# Shaping a minibinder for a thioesterase domain-containing protein

Our starting design was a three-helix, 64-residue minibinder set against a thioesterase domain-containing protein from Alcaligenaceae.

The target: MVALPTRFNERQSLMNSSHLVPDGFAPIFMVEPFTTMIGPIYSKPDGANLFRLGFRVSQEHLNIERVVHGGMLSTVADQAIGVNVAHANNQTNDVLTMHLSVDFISPAVLGDWVEASVSLSKVSGRVRFGNCELRVGDRLVLKASAIFAARVHKDR

The starting binder: SEEEEVKEFVRKNREDIKKVLKSKEVRPYVSRRYSEEESAELLARMIVRYPPQLEWFEKLLKEL

In silico complex, binder last:
């Protein structure tokens, strides 16, 4: 039996008003300190060996203009492409971002469900390339492209 | 404090956390750069901070 956190009941009440996560999405545990600051990131399969990411915009994501901070959107873009590059070709590799280019197209706001869809350009060798788009429904929020350095190792 | 809740959650749920971290659903996101204890605390922190993470943790355990 899982022991519940002290503040679970208060959080449950708030969830009832903005809790919907689209079918097929489940939170991923990116076991890293940074993700614990930005909140749950969700994933679902998006075709052959691709993963679509998503997140629900909360107040902690907002900038001075009360729209999602460009840094938060950039983080999700980096994560989306990186996860897909890391798991490409049924392999799991360590990857580090070398380059991230972002075009901010339209804002996202509190309560929006933002989805990142990824396409991969080159997923072999030590330098990997990918792209993603972030959308709220049909509306394009962000376009990104990225280059990753992959460590190809003999299963150490 | 949050830190106390995290440590208590790990203490109370250690075997369940280990099972989840080794599952096929979670294993790909666990990094060898962090120790088993560090990973357990990071998972616990997500659960303490975010109700959807707790709900998923409980659901996954039922399937394991």
């Amino acid at each position: 039996m899982v022991a519940l956190p002290t503040r679970f009941n208060e959080r449950q009440s708030l969830m009832n008003s903005s809790h919907l996560v689209p079918d097929g999405f489940a939170p991923i545990f990116m076991v890293e300190p940074f993700t614990t600051m930005i909140g749950p990131i969700y994933s679902k399969p998006d075709g052959a060996n691709l993963f679509r990411l998503g997140f629900r915009v909360s107040q902690e994501h907002l900038n001075i203009e009360r729209v999602v901070h460009g840094g938060m959107l950039s983080t999700v873009a980096d994560q989306a492409i990186g996860v897909n590059v890391a798991h490409a070709n049924n392999q799991t590799n360590d990857v580090l971002t070398m380059h991230l280019s972002v075009d901010f197209i339209s804002p996202a706001v509190l309560g929006d469900w933002v989805e990142a869809s990824v396409s991969l350009s080159k997923v072999s060798g030590r330098v990997r390339f990918g792209n993603c788009e972030l959308r709220v429904g049909d509306r394009l929020v962000l376009k990104a492209s990225a280059i990753f350095a992959a460590r190809v190792h003999k299963d150490r | 404090s949050e830190e106390e809740e995290v440590k208590e959650f790990v203490r109370k749920n250690r075997e369940d956390i280990k099972k989840v971290l080794k599952s096929k659903e979670v294993r790909p996101y666990v990094s060898r750069r962090y120790s088993e204890e560090e990973s357990a605390e990071l998972l616990a922190r997500m659960i303490v901070r975010y109700p959807p993470q707790l709900e998923w943790f409980e659901k996954l355990l039922k399937e394991l």

The binder's first helix met the target's N-terminus, and the long loop after it ran beside target Ile28 to Pro33. Helix 2 lay over target Thr36, while helix 3 reached target Pro27 and the N-terminal segment. Every structure and binding outcome here was computed, and none was measured. Each candidate was built on, and compared with, the best design so far, the incumbent.

## Around target Thr36, Asp94 and Phe29

We began with threonine in place of binder Arg49, which hydrogen-bonded to target Thr36, including its backbone. Predicted affinity decreased, and the model could not place the binder reliably. Threonine was probably too short to reach as arginine had.

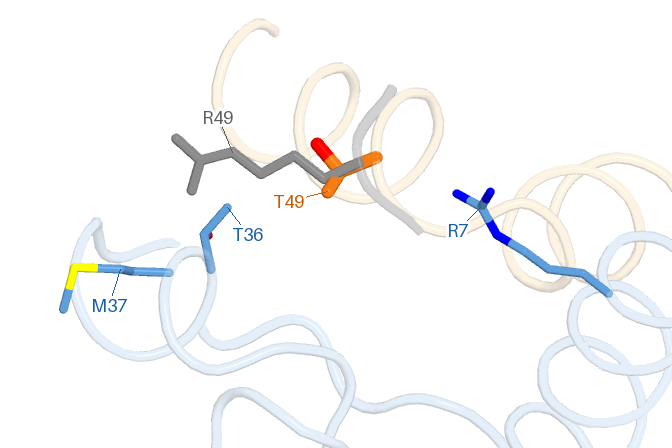
Threonine in place of Arg49 near target Arg7, Thr36 and Met37, with the old side chain gray, the new orange and the target blue. In every panel, a dashed line is a polar contact in that particular model; the text goes by what most predictions agree on, which may be fewer bonds.

Next came methionine in place of binder Asn13 and glutamate in place of Arg33. Asn13 hydrogen-bonded to the backbone of target Ala3; Arg33 formed a salt bridge with target Asp94 but sat near the like-charged Arg151. Predicted affinity was lower, again without a dependable pose. Reversing the charge may have set glutamate against Asp94, though either edit could have been responsible.

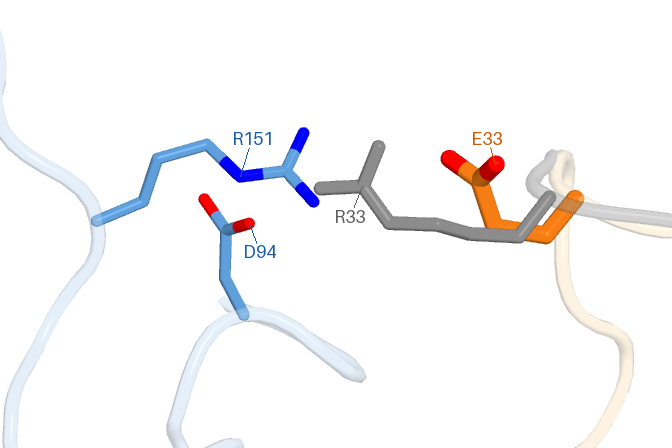
Glutamate in place of Arg33, with target Asp94 and Arg151.

Another candidate had phenylalanine in place of binder Val20, a helix 1 residue with no lasting target contact. Predicted affinity increased, making this the incumbent. The new ring rested on target Phe29, probably burying nonpolar surface beyond valine's reach, even as contacts with target Ala3 disappeared.

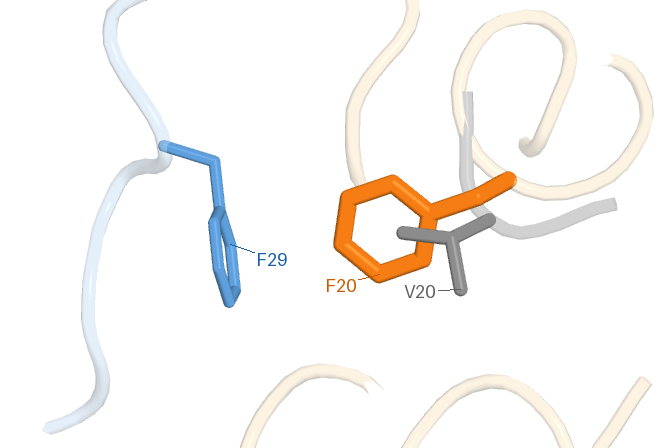
Phenylalanine in place of Val20, with target Phe29.

## The long loop and its neighbors

Isoleucine in place of binder Pro28, which lay against target His87, came with asparagine in place of Ser39, which grazed target Val31. The pair had higher predicted affinity and was kept. Ile28 only brushed target Phe29, Asn39 packed against Val31, and binder Arg27 gained a backbone hydrogen bond to Phe29. Removing proline's constraint may have let the loop settle, but neither edit was tested alone.

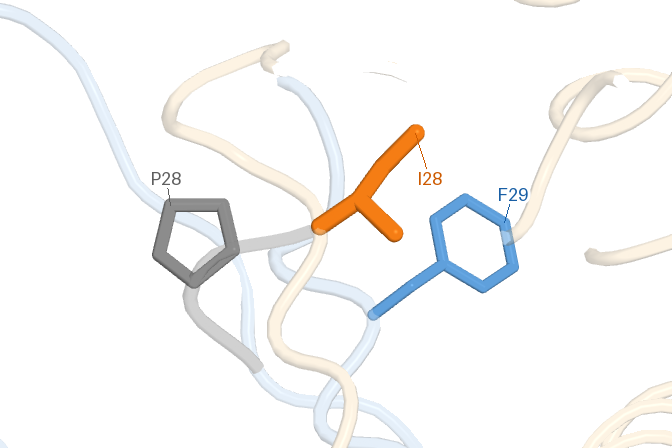
Isoleucine in place of Pro28 beside target Phe29, with the old binder laid onto the new pose.

Then came phenylalanine in place of binder Tyr29 and leucine in place of Val48. Tyr29 touched target Ile28, Met30 and His87, hydrogen-bonding to His87 and, backbone to backbone, to Phe29 and Val31. Val48 made a backbone hydrogen bond to target Arg11. Predicted affinity decreased. The new ring met target Ile28 and Phe51, and Leu48 met target Pro5 and Phe8. The loop lost backbone pairing, a plausible cause.

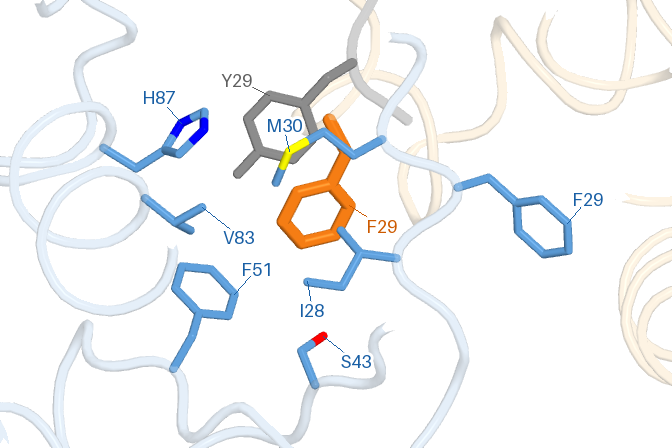
Phenylalanine in place of Tyr29, among target Ile28, Phe29, Met30, Phe51 and His87.

What about phenylalanine in place of binder Tyr29 alone, with those same contacts at stake? Predicted affinity was essentially unchanged, and the incumbent stayed. Ring packing and backbone bonds survived without the hydrogen bond to target His87. The hydroxyl thus seemed dispensable, implicating Leu48, alone or in combination, in the previous decrease.

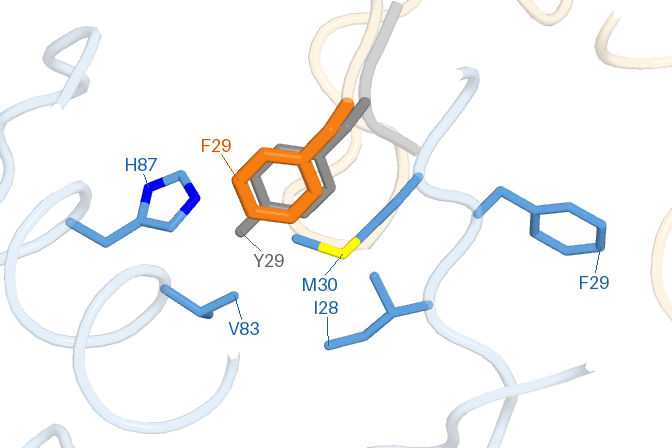
Phenylalanine in place of Tyr29, with target Ile28, Phe29, Met30, Val83 and His87.

The following candidate carried glutamine in place of binder Arg27, which touched target Ala26 and paired with Phe29's backbone. Its predicted affinity was lower. The binder shifted, Gln27 made no stable contact, and Tyr29 also lost its bond to target Phe29. Weakened pairing was a likely cause, though the contacts did not explain why glutamine disturbed it.

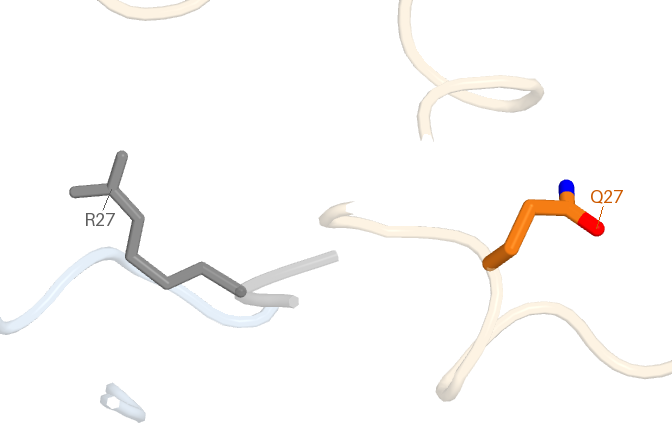
Glutamine in place of Arg27, with the old binder laid onto the new pose.

Isoleucine in place of binder Phe20 and valine in place of Leu60 altered residues that both leaned on target Phe29. Predicted affinity decreased sharply. Neither smaller side chain held on to the target, suggesting that Phe29 needed covering, although their separate shares were unknown.

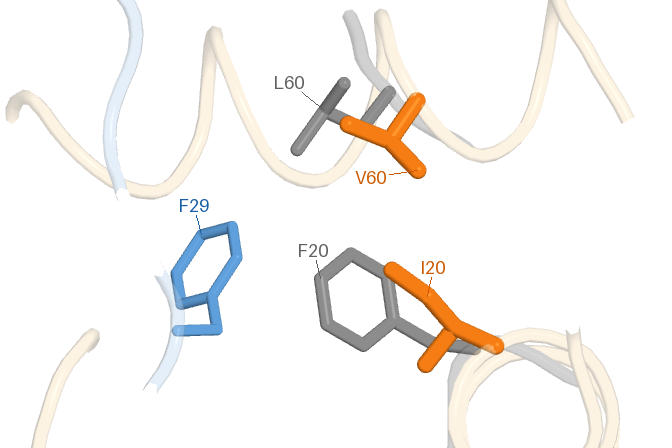
Isoleucine in place of Phe20 and valine in place of Leu60, with target Phe29.

Glutamine in place of binder Ser1, which had no regular target contact, accompanied tyrosine in place of Ser31, which skimmed target Val31. The result was a much lower predicted affinity. Gln1 stayed clear, while Tyr31 pressed against target Asp94, and binder Arg32 lost its salt bridge to that aspartate. The bulky ring may have crowded the loop.

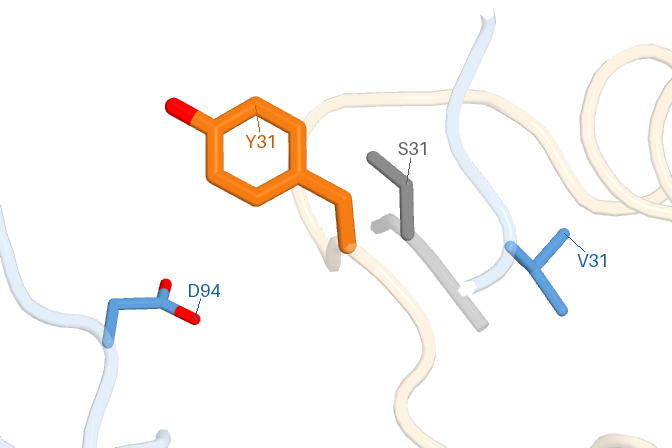
Tyrosine in place of Ser31, with target Val31 and Asp94.

## Helices 2 and 3 alongside the loop

On helix 2 came glutamate in place of binder Leu42, which lay across target Val31, Glu32 and Pro33. Predicted affinity increased, giving a new incumbent. Glutamate preserved that packing and hydrogen-bonded to target Thr36, as binder Arg49 gave up a bond there. Its methylenes apparently stood in for leucine while its carboxylate found a polar partner, despite the nearby acidic Glu32.

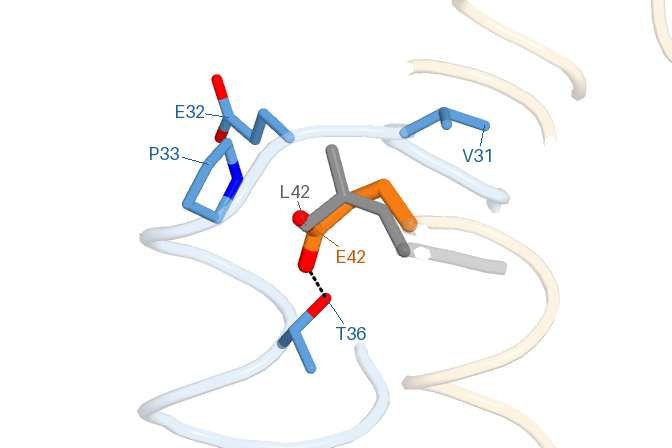
Glutamate in place of Leu42, with target Val31, Glu32, Pro33 and Thr36.

Back in the loop was glycine in place of binder Val26, which rested on target His87. Predicted affinity was far lower, and the binder's position became uncertain. Glycine offered no side chain for packing and may have loosened the loop.

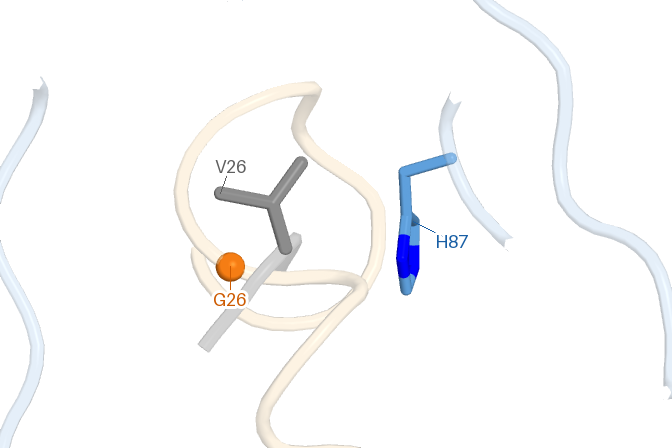
Glycine in place of Val26, with target His87.

The next candidate combined arginine in place of binder Ile28, lightly touching target Phe29, with alanine in place of Arg49, lying against target Thr36. Predicted affinity decreased steeply, and no trustworthy pose emerged. Shortening Arg49 echoed the threonine result, but a charge beside nonpolar Phe29 could also have hurt.

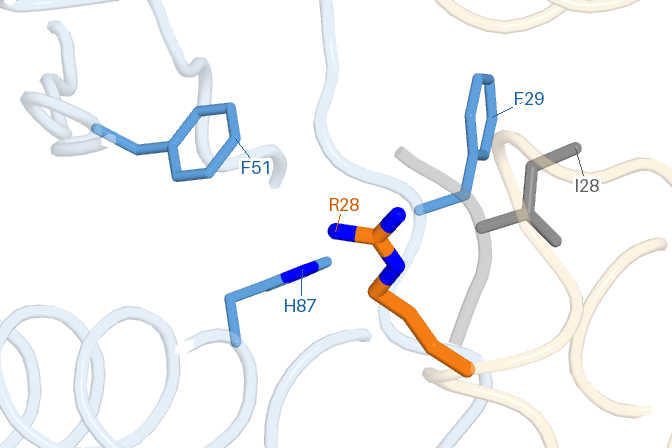
Arginine in place of Ile28, laid onto the earlier pose, with target Phe29, Phe51 and His87.

Lysine in place of binder Arg45, which touched target Thr36, was paired with tyrosine in place of Gln53, which touched target Pro40 and hydrogen-bonded to Tyr42. With higher predicted affinity, this became the incumbent. Lys45 stayed on Thr36, while Tyr53 spanned target Pro27, Phe29 and Pro40 and hydrogen-bonded to Ile41's backbone. An aromatic ring suited those nonpolar rings, although the gain could not be assigned to one edit.

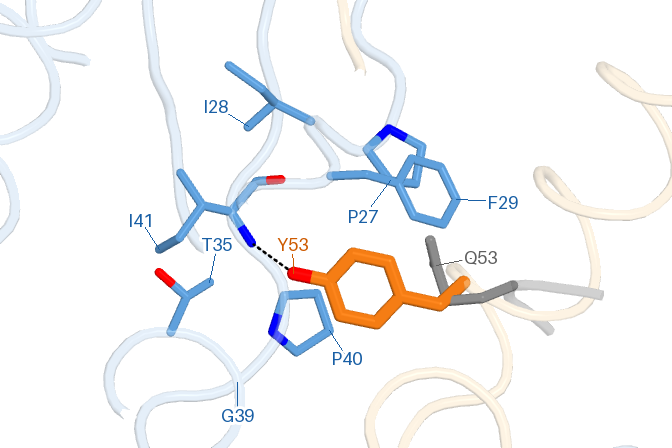
Tyrosine in place of Gln53, with target Pro27, Phe29, Pro40 and Ile41.

Then came alanine in place of binder Ile28, now packed against target Phe29, and arginine in place of Glu42, which covered target Val31 to Pro33 and bonded to Thr36. A large decrease in predicted affinity followed, with no convincing placement. Alanine offered less packing and arginine could not accept glutamate's hydrogen bond; either might have mattered.

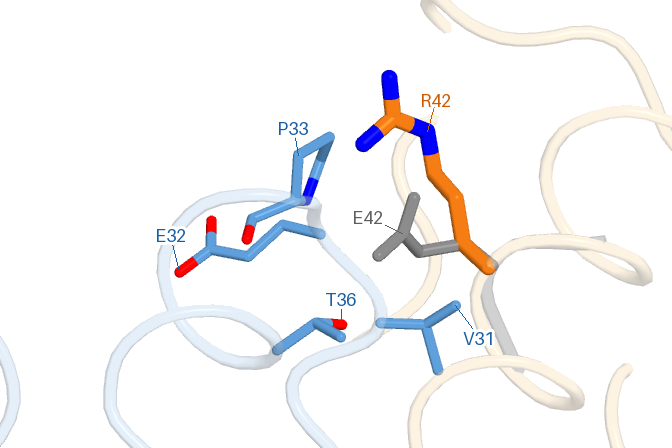
Arginine in place of Glu42, laid onto the earlier pose, with target Val31, Glu32, Pro33 and Thr36.

Another candidate had histidine in place of binder Arg27, which touched target Ala26 and bonded to the backbones of Phe29 and Ser43. Predicted affinity held about level, so the incumbent remained. Histidine met target Ile28 and Phe51, hydrogen-bonded to Ser43 and, unlike glutamine, retained the Phe29 pairing. That pairing seemed more important than a full positive charge.

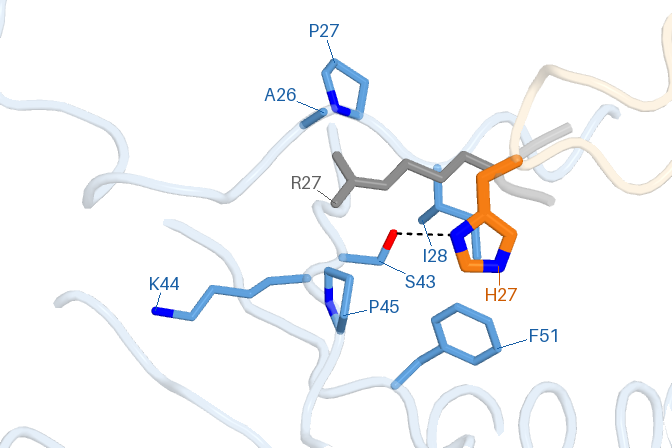
Histidine in place of Arg27, with target Ala26, Ile28, Ser43 and Phe51.

Alanine in place of binder Phe20, the partner of target Phe29, came with asparagine in place of Glu42, bonded to target Thr36. Predicted affinity was much lower. Ala20 lost contact, Asn42 kept the packing but not the hydrogen bond, and binder Arg27 lost its backbone bonds. Both replacements were plausibly too short.

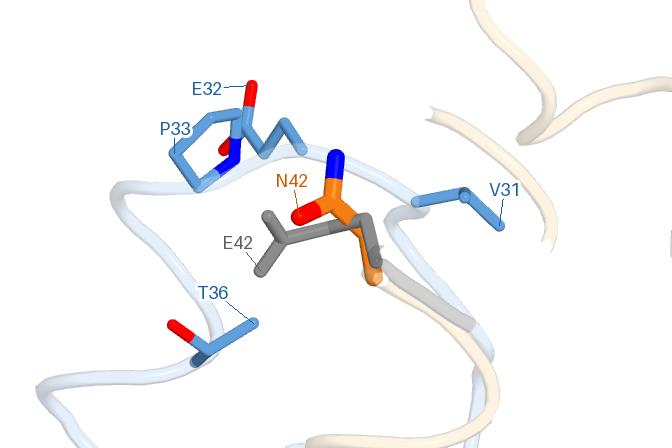
Asparagine in place of Glu42, with target Val31, Glu32, Pro33 and Thr36.

## What this target wants

The best design was the candidate that introduced Lys45 and Tyr53, also carrying Phe20, Ile28, Asn39 and Glu42. Its predicted affinity was far higher than the starting design's, with a confidently modelled interface.

Its sequence: SEEEEVKEFVRKNREDIKKFLKSKEVRIYVSRRYSEEENAEELAKMIVRYPPYLEWFEKLLKEL

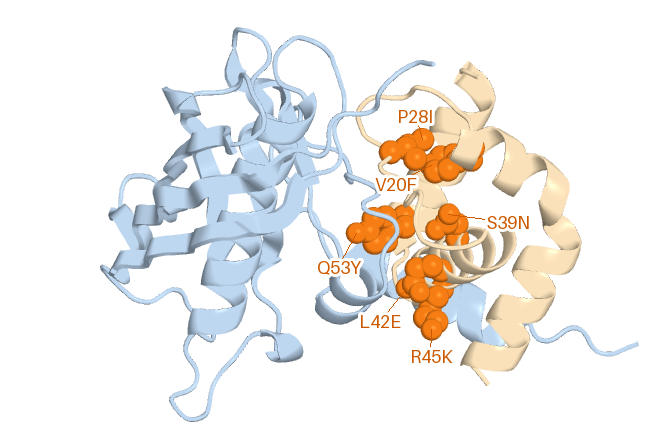
The final complex, with the target pale blue, the binder pale orange and side chains that differ from the start as orange spheres.

The predictions favored surrounding target Phe29 with large nonpolar side chains, notably binder Phe20 and Tyr53, joined by Ile28, Leu43, Met46 and Trp56. They favored a loop paired with the backbones of target Phe29 and Val31, with arginine or histidine at binder position 27 and an aromatic ring at 29. Around target Thr36, they favored long polar side chains, Glu42 and Arg49, with Tyr50 bonding to the target backbone.

They disfavored glycine at binder position 26, glutamine at 27 and shortening Arg49. On the less certain evidence of paired edits, they also argued against shrinking Phe20, replacing Ile28 or Glu42, a bulky ring at 31, an acid at 33 and leucine at 48.